Scientist: The target is a DUF4878 domain-containing protein from Solirubrobacter: MRRAFLAAPVIALLVSGCGTAQEASDTQFKDTEQQQVAKVVDELSTAAARGNTEKICNDILASQLKTEIKNAGSDCVTEIDRVIKDASDYDLDVTDVKVTGTSATAKVQQGDDTKNIATFSFIKEKGAWRASALGGA

The starting nanobody, numbered sequentially, is: QVQLVESGGGLVQAEGSLRLSCLVSGDYFSFNPMGWYRQAPGKQREFVARIGAFGKTTYADSVRGRFTISKDNSKKTLYLQMGSLQPEDTAVYYCRLEAYPAYWGQGTQVTVSS

This is the structural model for those sequences.
């Protein structure tokens, strides 16, 4: 809820408690990176479901993966369009995230089949997490 | 541009296990669906197992529960773990990378003796 209300025009300290902010800051730092990686998976799921290949190529994929597509003689939008149409189930649920520096992995369940869990890999580029590999063991 | 090289085949006793590997050389691997196919002498090439771009696995009925397909993106390698092998699993096993056009490996022989 962004609109909290009210209150008090004179109360500067009403809005935040120091102790809570400090503990949340320590937890948020580690949890924040995990949350950001999980958000990339959610954005991939949404973009795939909408057929938004440009979003995937421009905002979700790591630069190295796009370079690999180009070196293979293709273009990202064409390749991702084919991948999306083949996948057919875009419900991606993150069940675990591990962050190590500027690298991360996530365990991702596709659909409601608990046997369809794969490892996605991520790298942080210019302050943003990007997917660098999909569908691994 | 892209080459697939299978390895890990050989002679094994019935009920034994083998792990096949398919090394992808080149720049094409991490989001392409991949699979294993096999061909016994005098028969058509048949589907064995597939892993999709997001990691979903599917299997032919004849191998479900005995074979496991997996992919290690850091090693650019596709695997087929084969357990409870039977003589009817004897075939040349081929790795496939689903691109346009698809890439195929040269195959690795698996022979299961009774």
């Amino acid at each position: 809820m962004r609109r909290a209300f009210l209150a008090a025009p004179v109360i500067a300290l009403l809005v935040s408690g120091c102790g809570t902010a400090q503990e949340a800051s320590d937890t948020q730092f580690k949890d924040t990176e995990q949350q950001q990686v999980a958000k990339v998976v959610d954005e991939l799921s949404t973009a795939a479901a909408r057929g938004n290949t440009e979003k995937i190529c421009n905002d979700i994929l790591a630069s190295q993966l796009k370079t690999e597509i180009k070196n293979a003689g293709s273009d990202c939008v064409t390749e991702i369009d084919r991948v999306i149409k083949d996948a057919s189930d875009y419900d991606l649920d993150v069940t675990d995230v591990k962050v190590t520096g500027t690298s991360a992995t996530a365990k991702v369940q596709q659909g409601d089949d608990t046997k369809n869990i794969a490892t996605f890999s991520f790298i942080k580029e210019k302050g943003a997490w990007r997917a660098s590999a999909l569908g691994g063991a | 541009q892209v080459q697939l090289v299978e390895s890990g085949g050989g002679l094994v006793q019935a009920e034994g296990s083998l792990r096949l590997s398919c090394l992808v050389s080149g720049d094409y691997f991490s989001f392409n669906p991949m699979g294993w196919y096999r061909q016994a002498p005098g028969k058509q090439r048949e589907f064995v197992a597939r892993i999709g771009a997001f990691g979903k696995t599917t299997y032919a009925d004849s191998v479900r529960g005995r074979f496991t397909i997996s992919k290690d993106n850091s090693k650019k390698t596709l695997y087929l773990q084969m357990g409870s092998l039977q003589p009817e699993d004897t075939a040349v096993y081929y790795c496939r990378l689903e691109a346009y056009p698809a890439y195929w490996g040269q195959g690795t022989q698996v022979t299961v003796s009774s």

All structures and binding effects here are computed, not measured.

Round 1 is Y28F+F29L+G55Y. The binder's Tyr28 contacts target Ala72 and hydrogen-bonds to Glu79, Phe29 touches Glu68, and Gly55 grazes Ala118 and Gly135. Is binding preserved?

Colleague: No, predicted binding falls sharply, so the start remains our template. Tyr55 reaches target Gly136 and Leu29 finds Ile69, but Phe28 loses steady contact and the binder leaves Ala133. Losing Tyr28's hydroxyl or crowding position 55 may contribute.

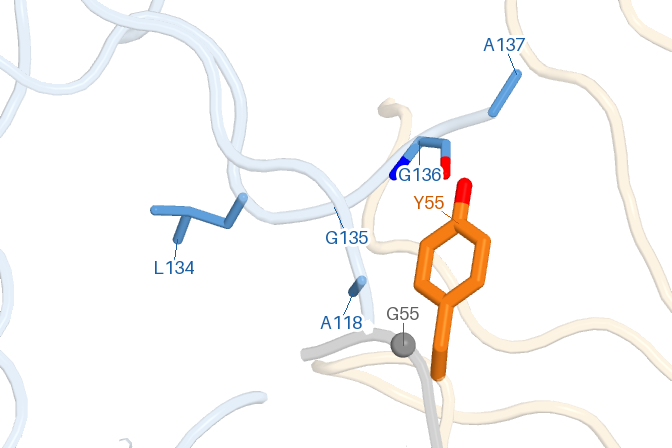
G55Y beside target Ala118, Gly135 and Gly136, with the old side chain gray, the new orange and the target blue. Throughout, dashed lines are the polar contacts of just the one model drawn; the text counts only contacts that most of the models share.

Scientist: Would you expect F29H+F54H to loosen the hold? Phe29 touches target Glu68, while Phe54 sits among Ala87, Leu92, Gln110, Phe120 and Leu134.

Colleague: Yes, greatly, in a prediction that yields no reliable pose. Polar histidine probably suits that largely hydrophobic pocket poorly.

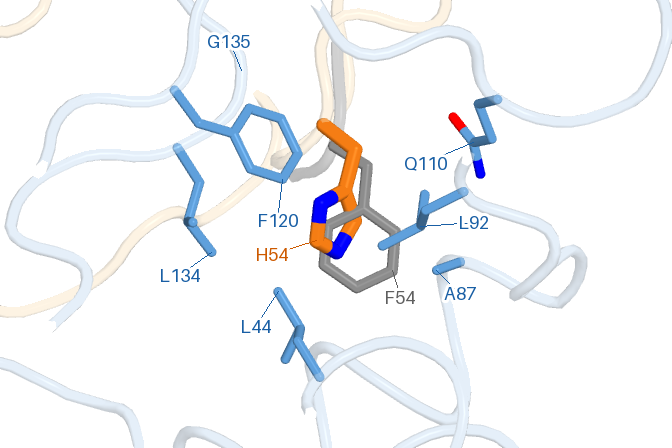
F54H, overlaid on the template's pose, near target Leu92, Phe120 and Leu134.

Scientist: Evaluate Y28F+R50T+G55R: better, worse or equivalent? Tyr28 bonds to target Glu79, Arg50 forms a salt bridge with Asp86, and Gly55 skims Gly135.

Colleague: A much worse predicted binder, with no dependable placement. Removing both a hydrogen-bond donor and a charge pair could explain it.

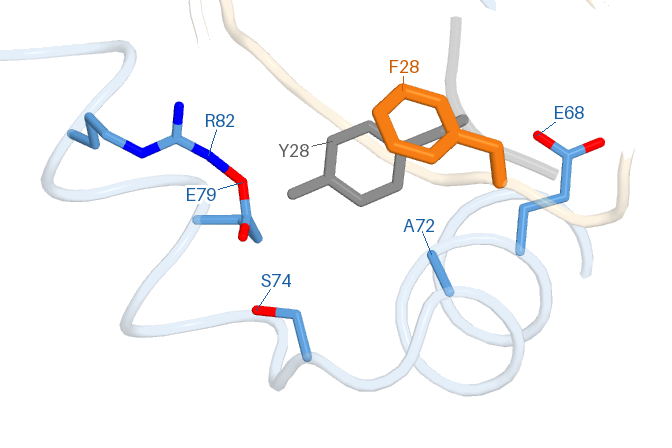
Y28F, overlaid on the template's pose, near target Ala72 and Glu79.

Scientist: Say whether N32D+R50Q+G55T hurts or helps. Asn32 brushes target Glu79, Arg50 pairs with Asp86, and Gly55 grazes Ala118.

Colleague: It's predicted to hurt badly, leaving the pose uncertain. Removing a positive charge and adding a negative one likely disfavors this acidic surface.

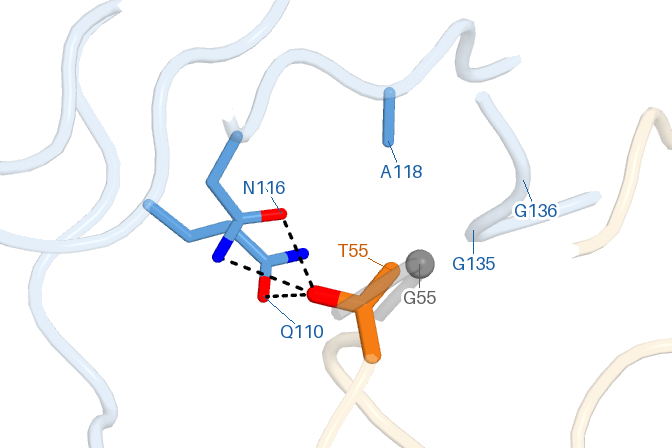
G55T near target Gln110, Ala118 and Gly135.

Scientist: Does F31V+N32Y preserve binding? Phe31 rests on target Leu65, Ile69, Glu79 and Val83; Asn32 hardly reaches Glu79.

Colleague: Preserved and improved, computationally, making this the template. Val31 contacts target Leu65, Ile69 and Leu134, while Tyr32 covers Val83 and hydrogen-bonds to Glu79. The smaller valine may make room for the tyrosine.

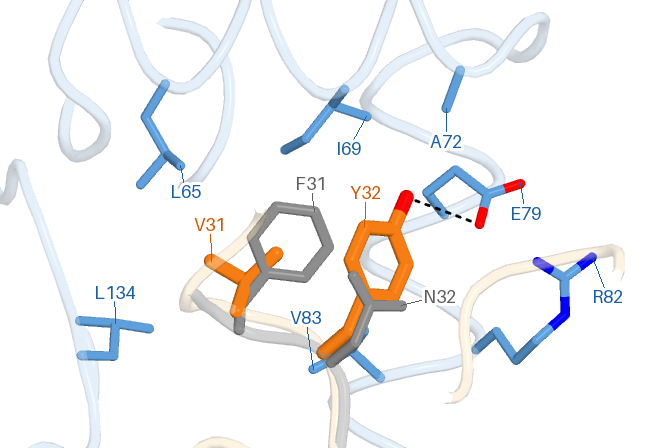
F31V+N32Y among target Leu65, Ile69, Glu79 and Val83.

Scientist: Would D27E+Y100F loosen the hold? Asp27 touches target Glu68 and hydrogen-bonds to Asn71; Tyr100 lies against Arg82.

Colleague: No, the modelled hold is about unchanged, and the template stays. Both replacements keep their neighbors, though the Asn71 bond goes. Tyr100's hydroxyl seems dispensable.

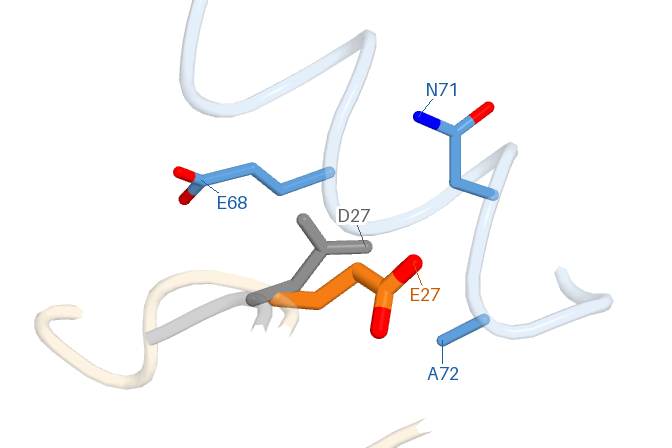
D27E near target Glu68 and Asn71.

Scientist: How would you rate S30N+Y100N? Ser30 touches target Ala133 and bonds to Leu134's backbone; Tyr100 contacts Arg82.

Colleague: A better predicted binder, and the new template. Asn30 hydrogen-bonds to the backbones of target Ser132 and Leu134. Asn100 keeps Arg82 and bonds through its backbone to Glu79, and binder Ala53 pairs with Gly135. These bonds plausibly outweigh the contacts lost at Asp27 and Phe29.

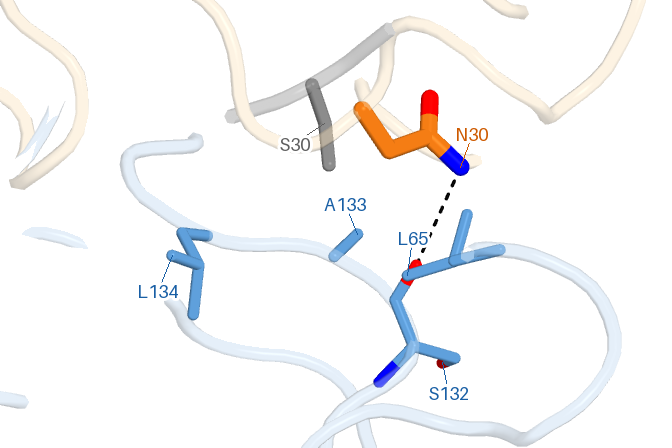
S30N beside target Ser132, Ala133 and Leu134.

Scientist: Does Y28S+N30A+V31F hurt or help? Tyr28 now lies on target Glu68, Ile69 and Ala72, Asn30 bonds to Ser132 and Leu134, and Val31 touches Ile80 and Leu134.

Colleague: It hurts predicted binding. Phe31 touches more of the target, but Ser28 scarcely reaches it, and the Asn30–Ser132 and Asn100–Glu79 bonds vanish. Losing the ring at 28 may matter.

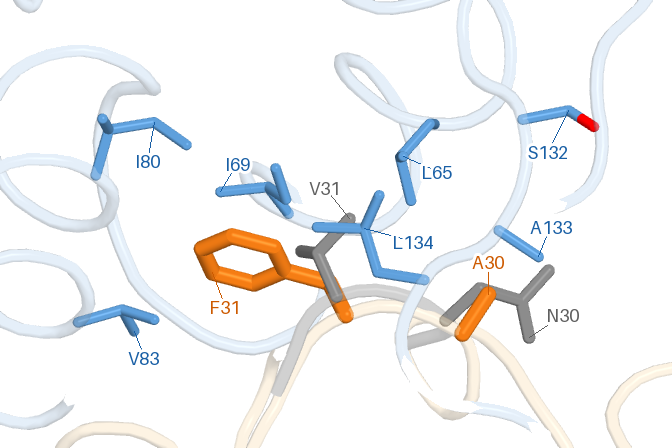
V31F+N30A near target Ile69, Val83 and Leu134.

Scientist: Is binding preserved with D27E+N30A+A102T? Asp27 sits near the like-charged target Glu68, Asn30 bonds to Ser132 and Leu134, and Ala102 has no stable contact.

Colleague: Yes, and predicted to improve, so this becomes the template. Glu27 lies along target Gln64, Leu65 and Glu68, bonding to Glu68 through its backbone despite their matching charges. Ala30 keeps the Leu134 backbone bond, Val31 gains Leu61 and Leu65, and Thr102 stays off the interface. Glutamate's reach may help, though D27E brought no gain alongside Y100F.

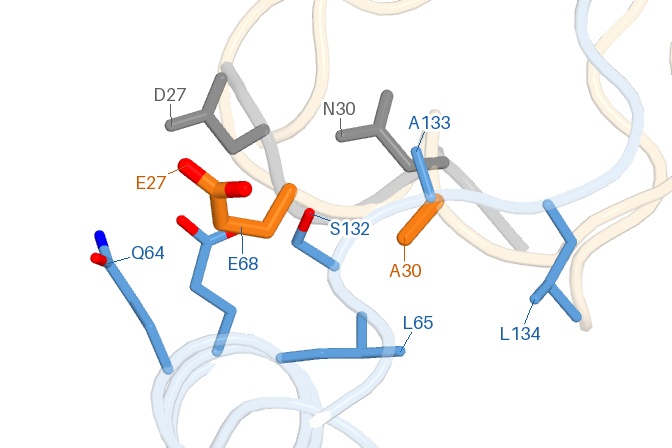
D27E+N30A near target Gln64, Leu65, Glu68 and Leu134.

Scientist: Should E27D+A30P+Y32F loosen the hold? Glu27 lines target Gln64, Leu65 and Glu68, Ala30 pairs with Leu134, and Tyr32 bonds to Glu79 and covers Val83.

Colleague: Yes, the computed hold loosens. Pro30 retains the backbone bond, but Asp27 loses its packing and Phe32 cannot hydrogen-bond to target Glu79. Either loss could be responsible.

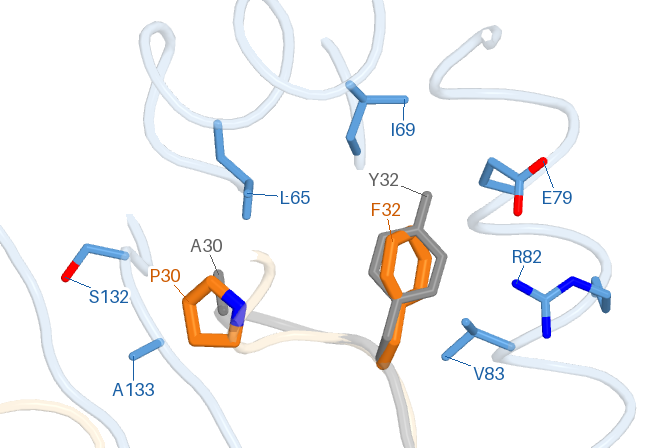
Y32F+A30P near target Glu79, Val83 and Ala133.

Scientist: Is V31L+R50Y+A99W better, worse or equivalent? Val31 contacts target Leu61, Leu65 and Leu134, Arg50 pairs with Asp86, and Ala99 grazes Glu79 and Arg82.

Colleague: Far worse, as modelled. Leu31 keeps those leucines, Trp99 only brushes target Asp86, and Glu27 loses contacts. Tyr50 hydrogen-bonds to Asp86, probably a poor substitute for a salt bridge.

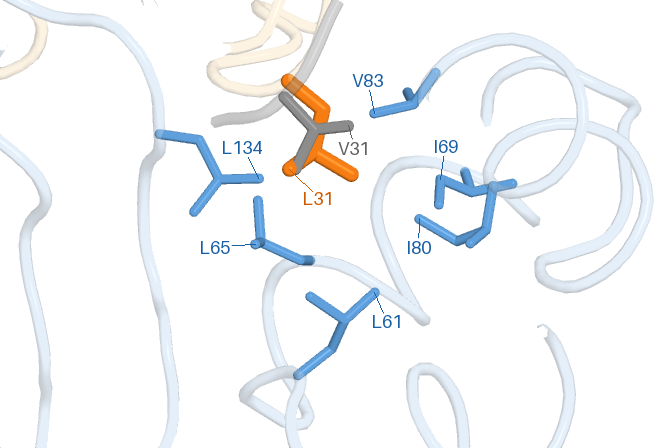
V31L among target Leu61, Leu65 and Leu134.

Scientist: Say whether E27D+V31L helps or hurts. Glu27 lies along the target's Gln64–Glu68 stretch, and Val31 meets the same leucines.

Colleague: It hurts, by prediction. Leu31 adds target Ile69 and Asp27 bonds to Gln64, but the Asn73–Thr119 and Asn100–Glu79 bonds between binder and target disappear. The altered side-chain lengths may subtly reseat the binder.

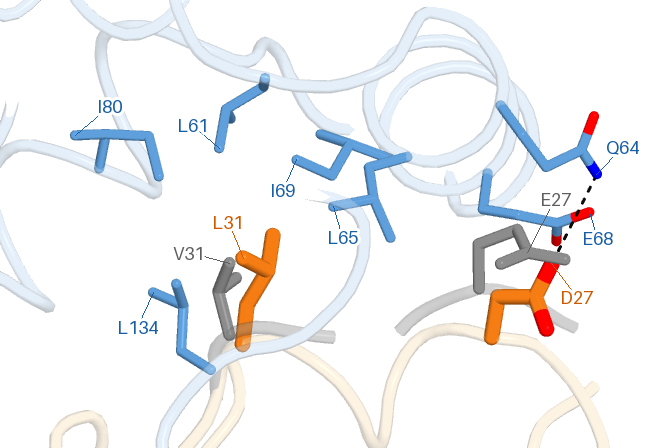
V31L+E27D near target Gln64, Leu65, Glu68 and Ile69.

Scientist: Does binding survive E27K+G55A? Glu27 rests against target Glu68, and Gly55 skims Asn116, Ala118 and Gly135.

Colleague: Predicted binding drops steeply, and the pose moves. Lys27 merely grazes target Asn71 instead of pairing with Glu68. Ala55 presses on Ala118 and Gly135, and the Ala30–Leu134 bond is lost. Even a methyl at 55 may be too much.

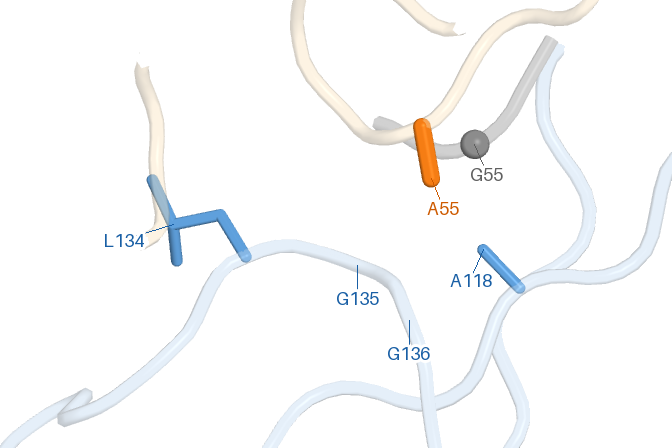
G55A beside target Ala118 and Gly135.

Scientist: Would Y28F+V31T+Y32H weaken the hold? Tyr28 contacts target Glu68 and Ile69, Val31 the leucines, and Tyr32 Glu79 and Val83.

Colleague: No, the expected hold is about the same, and we keep the template. Phe28 lies on target Ile69, Ala72 and Glu79, and Thr31 on Leu61 and Ile80. His32 retains the Glu79 bond and Val83 contact. Similar shapes and a preserved hydrogen bond probably suffice.

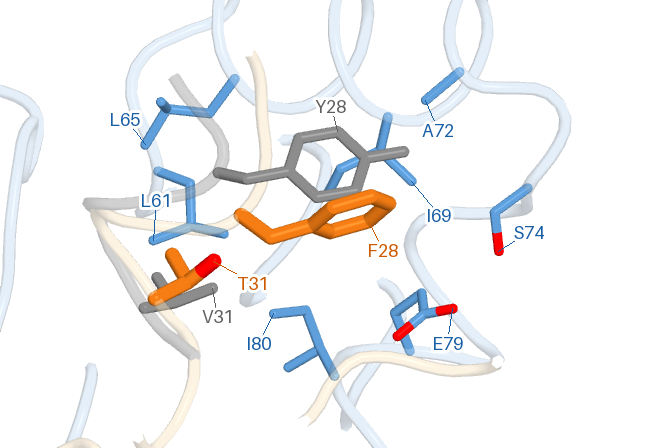
V31T+Y28F near target Leu61, Ile69, Ala72 and Ile80.

Scientist: Evaluate R50N+K56L. Arg50 pairs with target Asp86, while Lys56 lightly touches Gln110 and Asn116.

Colleague: A much worse predicted binder, with no trustworthy pose. Since Lys56 makes little contact, the missing salt bridge is the likelier cause.

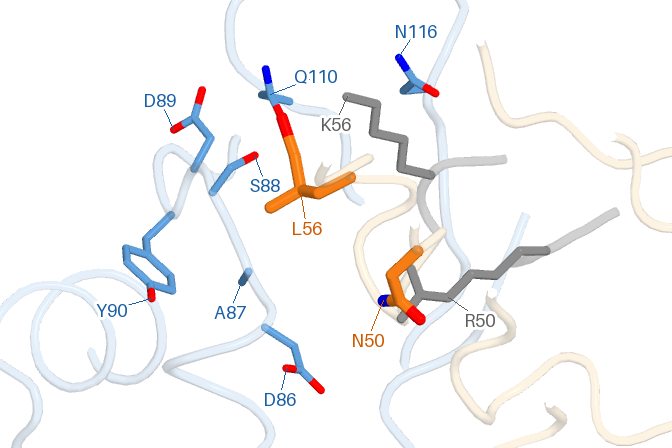
K56L+R50N near target Asp86, Gln110 and Asn116.

Scientist: Does A30Q+F54L hurt or help? Ala30 bonds to target Leu134, and Phe54 nestles among Ile84, Ala87, Leu92, Gln110, Phe120 and Leu134.

Colleague: It hurts greatly in the prediction. Gln30 keeps the backbone bond, but Leu54 loses target Leu92, Gln110 and Leu134, and Glu27 loses contacts too. Leucine seems too small for the pocket.

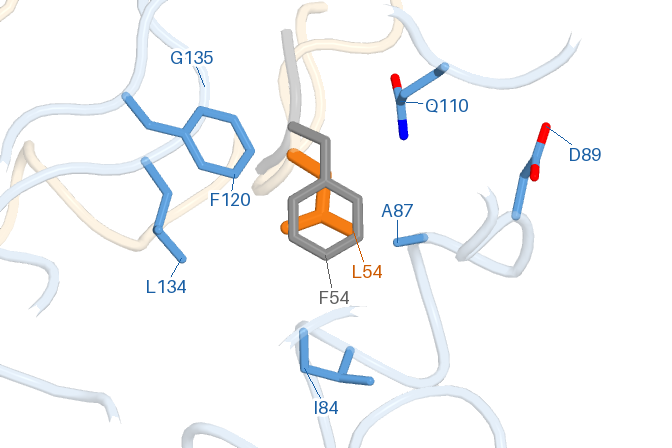
F54L near target Ile84, Ala87, Phe120 and Leu134.

Scientist: Is binding preserved with Y28R+A30S+V31R? Tyr28 contacts target Glu68 and Ile69, Ala30 pairs with Leu134, and Val31 sits among the leucines.

Colleague: No, predicted binding is much reduced, and no convincing pose emerges. Burying Arg31's charge among leucines is probably costly.

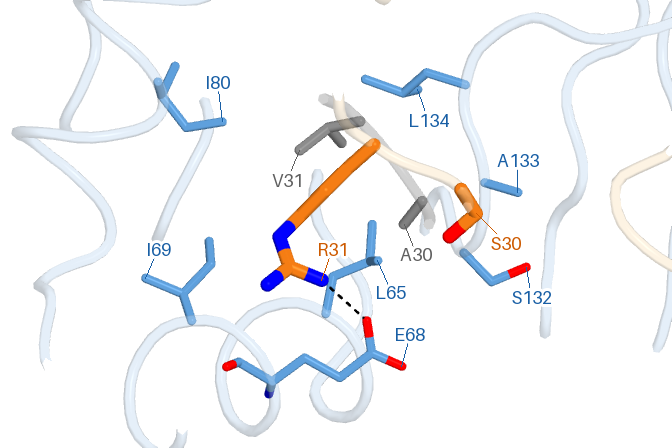
V31R+A30S near target Leu65, Ile69 and Leu134.

Scientist: Which design is best overall, and what does this target want?

Colleague: The round 9 template, carrying D27E+S30A+F31V+N32Y+Y100N+A102T, has a confidently modelled interface and is predicted to bind far better than the start: QVQLVESGGGLVQAEGSLRLSCLVSGEYFAVYPMGWYRQAPGKQREFVARIGAFGKTTYADSVRGRFTISKDNSKKTLYLQMGSLQPEDTAVYYCRLEANPTYWGQGTQVTVSS

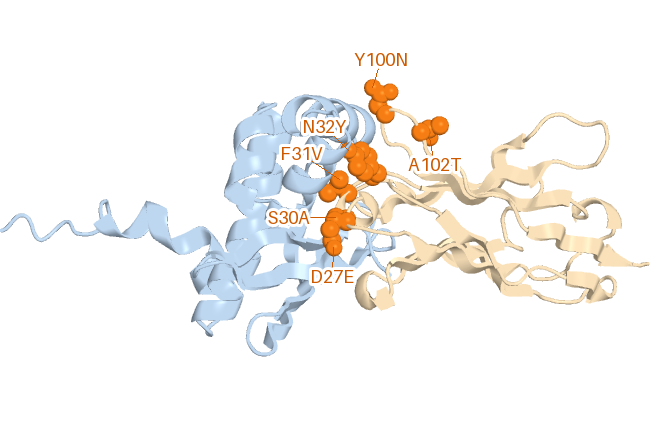
The final complex, with the target pale blue, the binder pale orange and the changed side chains as orange spheres.

Colleague: The mutations came in groups, so individual roles are inferred. The predictions favor binder Phe54 filling the target's pocket around Leu92, Phe120 and Leu134, and Arg50 pairing with Asp86. Against the target's helices, they favor glutamate at 27, an aromatic ring at 28, a compact branched residue at 31, and a ring at 32 that can hydrogen-bond to Glu79. Binder Ala30, Lys71 and Asn73 bond to the target's backbone, while Asn100's own backbone bonds to Glu79.

They argue against replacing Arg50 or Phe54, adding any side chain at Gly55, or putting bulk or charge at 31. Although the target offers acidic residues nearby, positive charges at 27 and 28 appear only in designs predicted to bind far worse.